Fitting a nanobody around a glutamate on a Streptomyces response regulator

A glutamate sits at the center of this binding site, on a helix of a response regulator transcription factor from Streptomyces. Arginines, leucines and a histidine lie around it, so a binder has to accommodate both charge and nonpolar surface. Our binder is a 126-residue nanobody. The structures and binding effects described here may be plausible, but all are computed and none is measured.

Target sequence: MRELSAREREIAHLVGRGLTNKEIGKELFVSSKTVEQHLSHVYEKLALTNRRELRDHVQRGILTQGN

Starting nanobody: QVQLQESGGGLVQAGGSLRLSCAASERTRSAAYMGWFRQGPGKEREFAAAIHRRIGLAYYADSVKGRFTISRDNDKNTVYLQMNSLKPDDTAVYYCAAMDLSDDSTKFTVSDVKYWGQGTQVTVSS

Predicted complex (target, then binder):
Amino acid sequence: MRELSAREREIAHLVGRGLTNKEIGKELFVSSKTVEQHLSHVYEKLALTNRRELRDHVQRGILTQGN
Amino acid sequence: QVQLQESGGGLVQAGGSLRLSCAASERTRSAAYMGWFRQGPGKEREFAAAIHRRIGLAYYADSVKGRFTISRDNDKNTVYLQMNSLKPDDTAVYYCAAMDLSDDSTKFTVSDVKYWGQGTQVTVSS
Repeated sequence: MRELSAREREIAHLVGRGLTNKEIGKELFVSSKTVEQHLSHVYEKLALTNRRELRDHVQRGILTQGN
Repeated sequence: QVQLQESGGGLVQAGGSLRLSCAASERTRSAAYMGWFRQGPGKEREFAAAIHRRIGLAYYADSVKGRFTISRDNDKNTVYLQMNSLKPDDTAVYYCAAMDLSDDSTKFTVSDVKYWGQGTQVTVSS
């Protein structure tokens, strides 16, 4: 499994909470476009295809363990 | 002028627990993370734990994962480190830190730290 950056872990965590890209951007002081770019890298690093798969992984606790 | 103030250090037997606190001044609010570094005898200062101050996501060094828990109280601008199952190797001065990371960082290092606390001694005896 490729290592996620801190920002990528934060975005994944907020997706697991059900936040939209706009809401995530507000929490992290970045644009929704920037959130979308980070999500693209998250999907690639975790071999996921979409937001639903990411939410499932986070809610099962797979991603919330820190390093 | 002290921007970060640690408390809760002390002497404890192996297997025991301690809870550290760090109160932060308003000046530190610009830093997105708070956390703890530690420096054991003859060792370099190393990362132990951090928490994102807005969203509450926690990060741990492998050496403390599962034994230490970081938490926050935003109303008091304070973070806590609950240290369980302490080992002699956990003996160190524990420094509170307020820090930022670049978007592509995967690790917390001393160079990320904007504000340091004074340090509090934790000694774990056998």

Residues are numbered sequentially along each chain, without an antibody numbering scheme. The glutamate is the target's E10. In the starting model, the nanobody's Y33 in CDR1 and Y59 in CDR2 form hydrogen bonds to it, while H52, I55 and L57 in CDR2 rest against it. The nanobody's R54 reaches the target's E27 and F29, and CDR3 runs past the target's S5, A6 and R7.

Every swap is in the nanobody. Each variant is built on and compared with the best design so far, which we call the reference.

Is predicted binding enhanced by the S105L variant, in CDR3?

Result: No, it is greatly diminished. In the reference, S105 makes a backbone-to-backbone hydrogen bond with the target's A6. With leucine, the model finds no reliable placement for the nanobody. Leucine has the same backbone groups, so the likely problem is that its bulk keeps the chains from approaching closely enough. Serine stays.

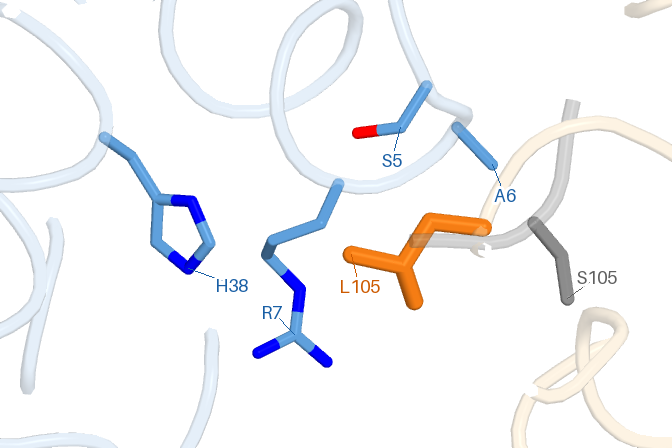
S105L laid onto the earlier design's pose near the target's S5, A6, R7 and H38, with the old side chain gray, the new one orange and target residues blue. In every panel, a dashed line is a polar contact in that particular model; the discussion ignores those that don't recur across predictions.

Does I55L in CDR2, together with D104W in CDR3, improve or worsen predicted binding?

Result: It worsens it. I55 lies against the target's E10 and L14, whereas leucine keeps only E10. D104 merely grazes the target's S5, but tryptophan settles against Q37, H38 and H41, and the nanobody shifts. The backbones of its A58 and D103 gain hydrogen bonds to the target's R9 and H38. However, R54 leaves the target's F29, and D103 loses its bond to S5 and its packing on H38. The new contacts apparently fail to repay the old ones, though neither swap can be blamed alone. Both are dropped.

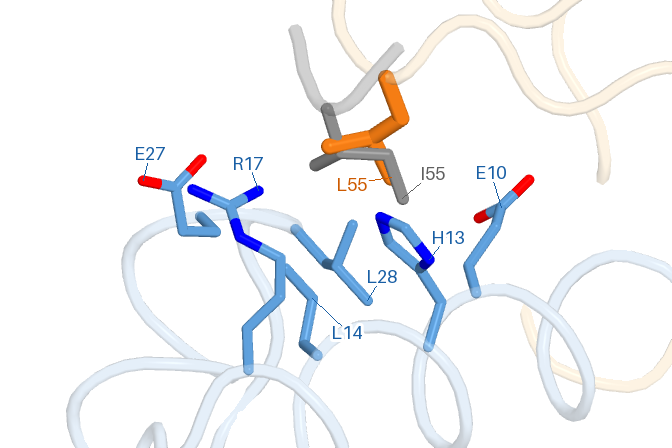
I55L among the target's E10, H13, L14 and L28.

Is the variant with H52N in CDR2 and D104Y in CDR3 worth pursuing?

Result: Yes, it is predicted to bind better. H52 only leans on the target's E10, while asparagine hydrogen-bonds to it, its amide being a natural donor for a carboxylate. Y104, like the aspartate before it, just brushes the target's S5. The new hydrogen bond is an appealing explanation, but the swaps arrive together and the credit cannot be divided. Both enter the reference.

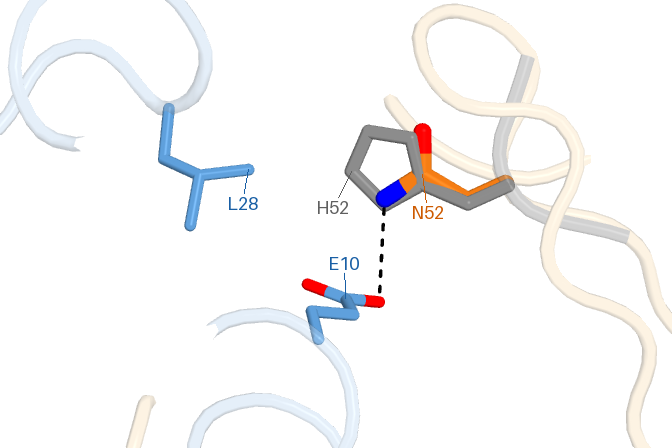
H52N beside the target's E10 and L28.

Should we expect T106R, in CDR3, to leave binding intact or change it?

Result: Change it, for the worse, according to the model. Threonine and arginine both lie against the target's E3 and S5. Arginine might seem a good partner for E3, but no salt bridge appears, and its positive charge ends up near the target's K45. That repulsion may contribute, as may the extra bulk. Threonine stays.

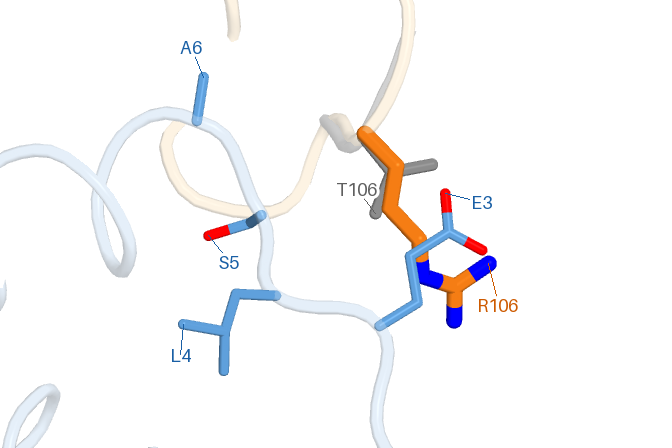
T106R alongside the target's E3, L4, S5 and A6.

What is the expected binding outcome of D100G, in CDR3?

Result: Likely impaired relative to the reference. Neither aspartate nor glycine makes a lasting contact with the target, so the interface does not explain this. Glycine allows more backbone freedom and may loosen the loop, but that is a guess. D100 is retained.

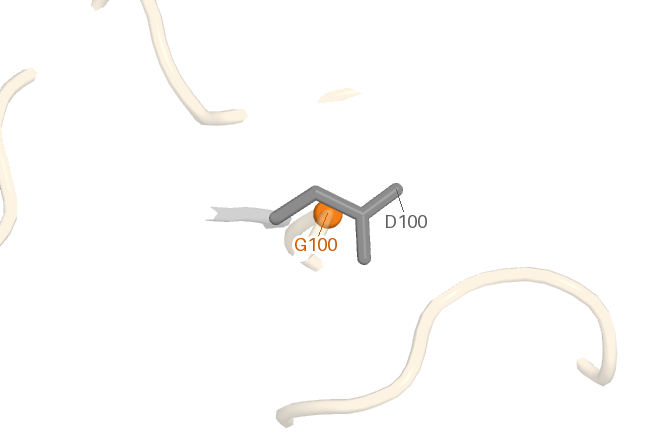
D100G, with no target residue close enough to be drawn.

How do Y104S and V110T, both in CDR3, alter the way the nanobody recognizes the target?

Result: Predicted recognition is about the same. Serine at 104 skims the target's S5 as tyrosine does, and position 110 has no persistent contact with either side chain. This suggests that the ring at 104 is dispensable, although the swaps could be offsetting each other. The reference keeps Y104 and V110.

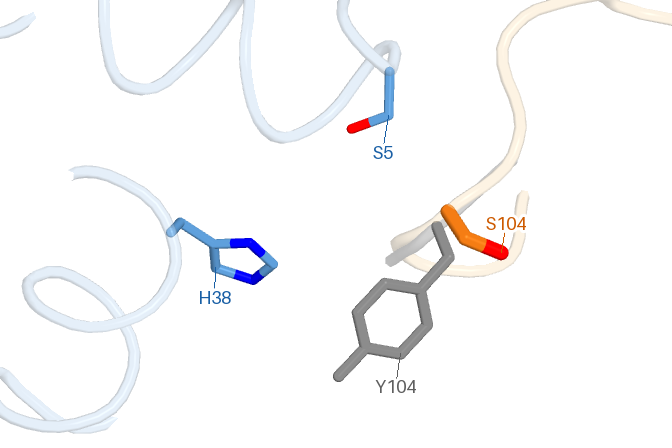
Y104S near the target's S5 and H38.

Is predicted binding enhanced by the I55Y variant, in CDR2?

Result: No, it drops sharply. Isoleucine fits against the target's E10 and L14, and with tyrosine no dependable pose emerges. A long aromatic side chain is probably too much for this space. The earlier loss of the L14 contact in the leucine variant also hints that shape matters here, beyond being hydrophobic. I55 stays.

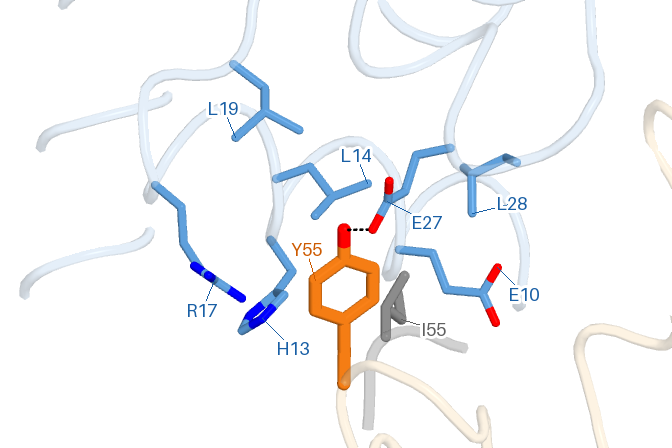
I55Y with the target's E10, H13, L14, R17 and L28.

Do R54M and I55E, neighbors in CDR2, improve or worsen predicted binding?

Result: They worsen it greatly. In the reference, R54 forms a salt bridge with the target's E27, hydrogen-bonds to its backbone and rests on E27 and F29. Methionine cannot supply those polar side-chain interactions. Glutamate at 55 would put a negative charge beside the target's E10 and the nonpolar L14. The model cannot settle on a complex, and either swap could contribute. Neither is kept.

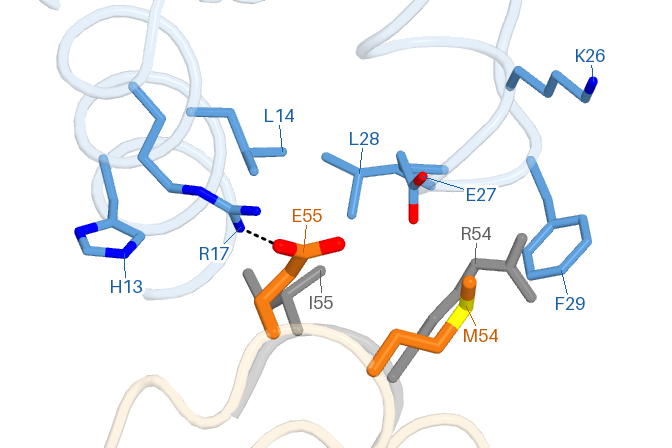
R54M and I55E near the target's H13, L14, E27, L28 and F29.

Is the T106H variant, in CDR3, worth pursuing?

Result: No, it is predicted to bind worse. Histidine preserves threonine's packing on the target's E3 and S5 and even adds a hydrogen bond to the E3 backbone, so the contacts alone do not account for the loss. Since arginine also fares worse, a compact side chain may simply suit this part of the loop. The reference is unchanged.

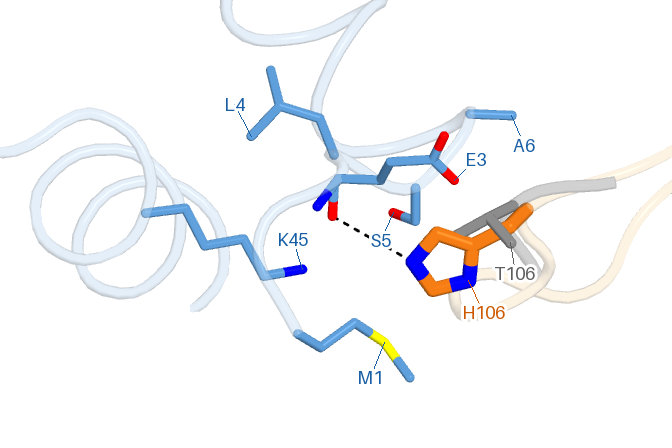
T106H with the target's E3, L4, S5 and K45.

Should we expect R54S in CDR2, combined with T106W in CDR3, to leave binding intact or change it?

Result: The prediction is a change for the worse. Serine keeps the hydrogen bond to the backbone of the target's E27, but gives up the salt bridge and the packing on E27 and F29. Tryptophan covers the target's E3 and S5, as threonine already does. The loss fits the trouble with larger residues at 106, though shortening residue 54 may also cost something. Both swaps are set aside.

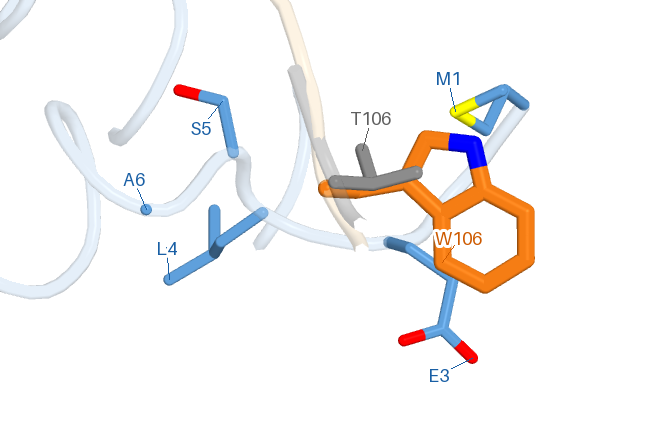
T106W next to the target's M1, E3, L4 and S5.

What is the expected binding outcome of L57D in CDR2 with T106L in CDR3?

Result: Likely severely impaired relative to the reference. L57 lies across the target's R9, E10 and H13, and T106 touches E3 and S5. The variant yields no trustworthy pose. Aspartate could in principle pair with R9, but it offers less packing surface and would bring negative charge toward E10. Leucine is another enlargement at 106, so the cause is not isolated. Neither swap carries forward.

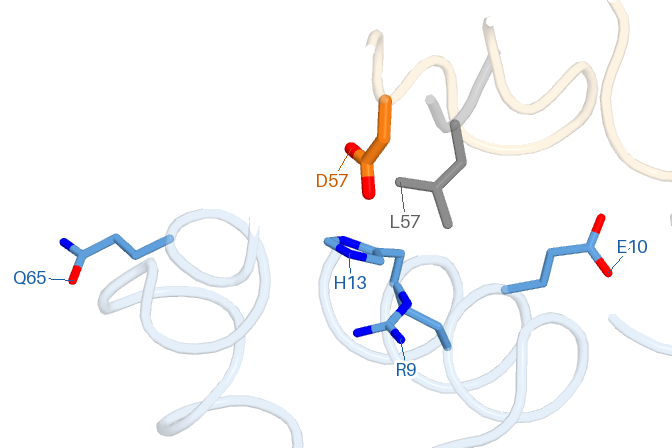
L57D facing the target's R9, E10, H13 and Q65.

How do N52Q in CDR2 and T106H in CDR3 alter recognition of the target?

Result: Predicted recognition worsens. Glutamine loses asparagine's hydrogen bond to the target's E10 and makes only glancing contact with E10 and L28. The same amide on a longer stem seems to miss its partner. H106 again packs on the target's E3 and S5 and bonds to the E3 backbone. Because T106H is unfavorable by itself, the cost of N52Q remains uncertain. N52 and T106 stay.

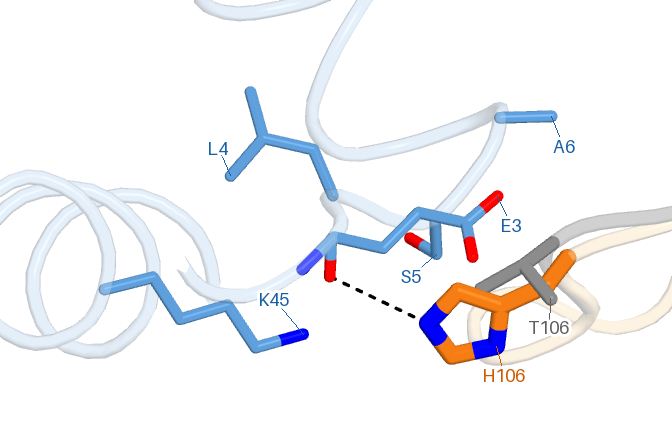
T106H beside the target's E3, S5, A6 and K45.

Is predicted binding enhanced by the L57Y variant, in CDR2?

Result: Yes, it is enhanced. Tyrosine touches the same target residues as leucine: R9, E10 and H13. The partners do not reveal the reason, but a broad, flat ring may cover this stretch of helix more fully, and aromatic rings often sit well against arginine and histidine. This swap is made alone, so it earns the credit, and Y57 joins the reference.

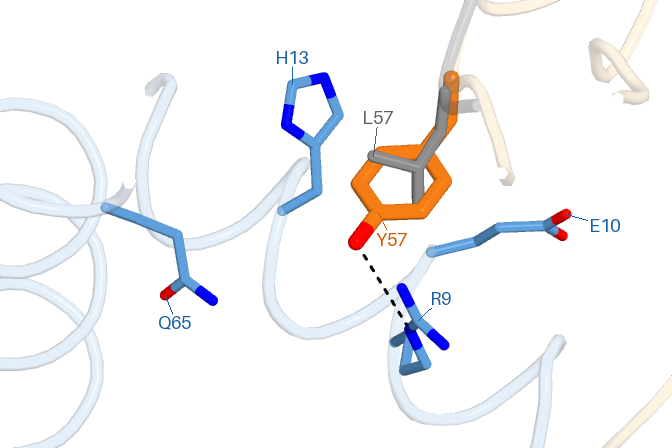
L57Y with the target's R9, E10, H13 and Q65.

Does R54H, in CDR2, improve or worsen predicted binding?

Result: Neither; it looks neutral. Histidine still rests on the target's F29 but gives up all of arginine's interactions with E27, including the salt bridge. That bridge therefore seems less important than it looks. Contact with F29, which the earlier serine lacks, may matter more. With no clear gain, the reference keeps R54.

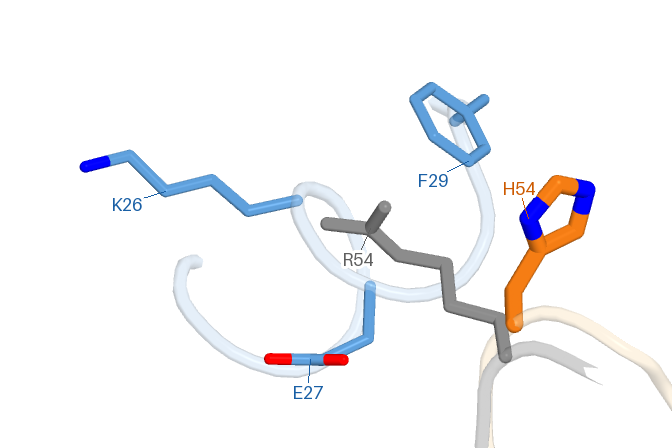
R54H near the target's K26, E27 and F29.

Is the variant with Y33S in CDR1 and Y57V in CDR2 worth pursuing?

Result: No, it is predicted to bind far worse. Y33 both hydrogen-bonds to the target's E10 and presses against it, while Y57 covers R9, E10 and H13. With both rings gone, the model offers no convincing docked arrangement. Serine is probably too short to reach E10 and valine too small to cover the helix, though their effects are not separated. Both tyrosines stay.

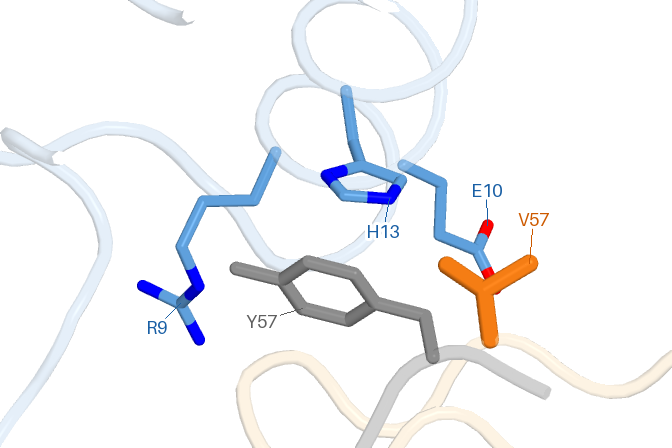
Y57V opposite the target's R9, E10 and H13.

Should we expect A32E, in CDR1, to leave binding intact or change it?

Result: Change it, for the better, in the prediction. Alanine has no sustained contact with the target, whereas glutamate reaches R7 and forms a salt bridge. It also comes near the like-charged E10, and the nanobody's R54 loses its packing and salt bridge with the target's E27. The pairing with R7 apparently outweighs these costs, which fits the neutral outcome of R54H. E32 is adopted.

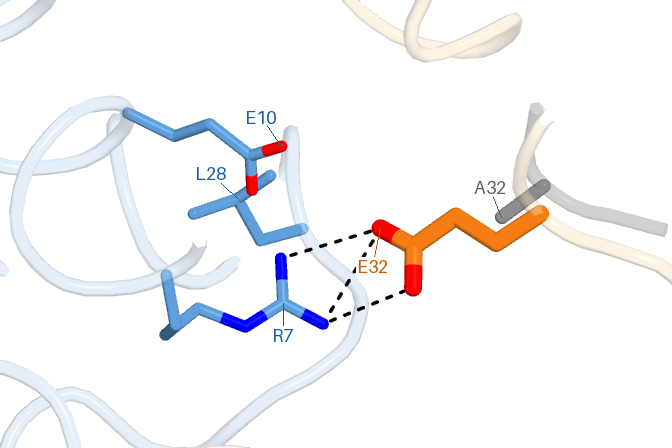
A32E with the target's R7, E10 and L28.

That variant is the best design of the run. It carries A32E, H52N, L57Y and D104Y, is predicted to bind far better than the starting nanobody, and has a confidently modelled interface.

Final nanobody: QVQLQESGGGLVQAGGSLRLSCAASERTRSAEYMGWFRQGPGKEREFAAAINRRIGYAYYADSVKGRFTISRDNDKNTVYLQMNSLKPDDTAVYYCAAMDLSDYSTKFTVSDVKYWGQGTQVTVSS

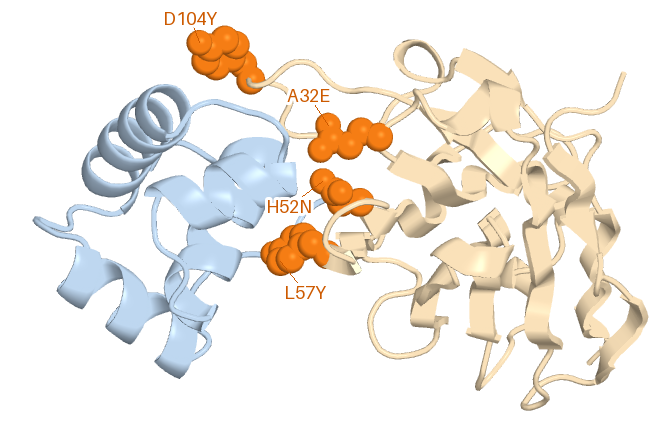
The whole final complex, with the target pale blue, the nanobody pale orange and the side chains that differ from the start as orange spheres.

So what does this target want? The predictions favor surrounding its E10 with neutral hydrogen-bond donors, here the nanobody's Y33, N52 and Y59. Beside them, they favor isoleucine at 55 against the target's L14 and L28, and tyrosine at 57 across R9, E10 and H13. Acidic side chains suit nanobody positions 32 and 103, where they pair with the target's R7. Position 54 accepts arginine or histidine, both of which reach the target's F29.

In CDR3, the predictions favor a small serine at 105, whose backbone meets the target's A6, a compact threonine at 106, and keeping D100 despite its lack of steady contact. The nanobody's F47, K107 and F108 also meet the target's terminal N67 in the final model, though none is varied here. The predictions argue against extra bulk at 55, 105 and 106. Less firmly, because the evidence comes from paired swaps, they also discourage acids at 55 and 57 and stripping away the tyrosines around the target's E10.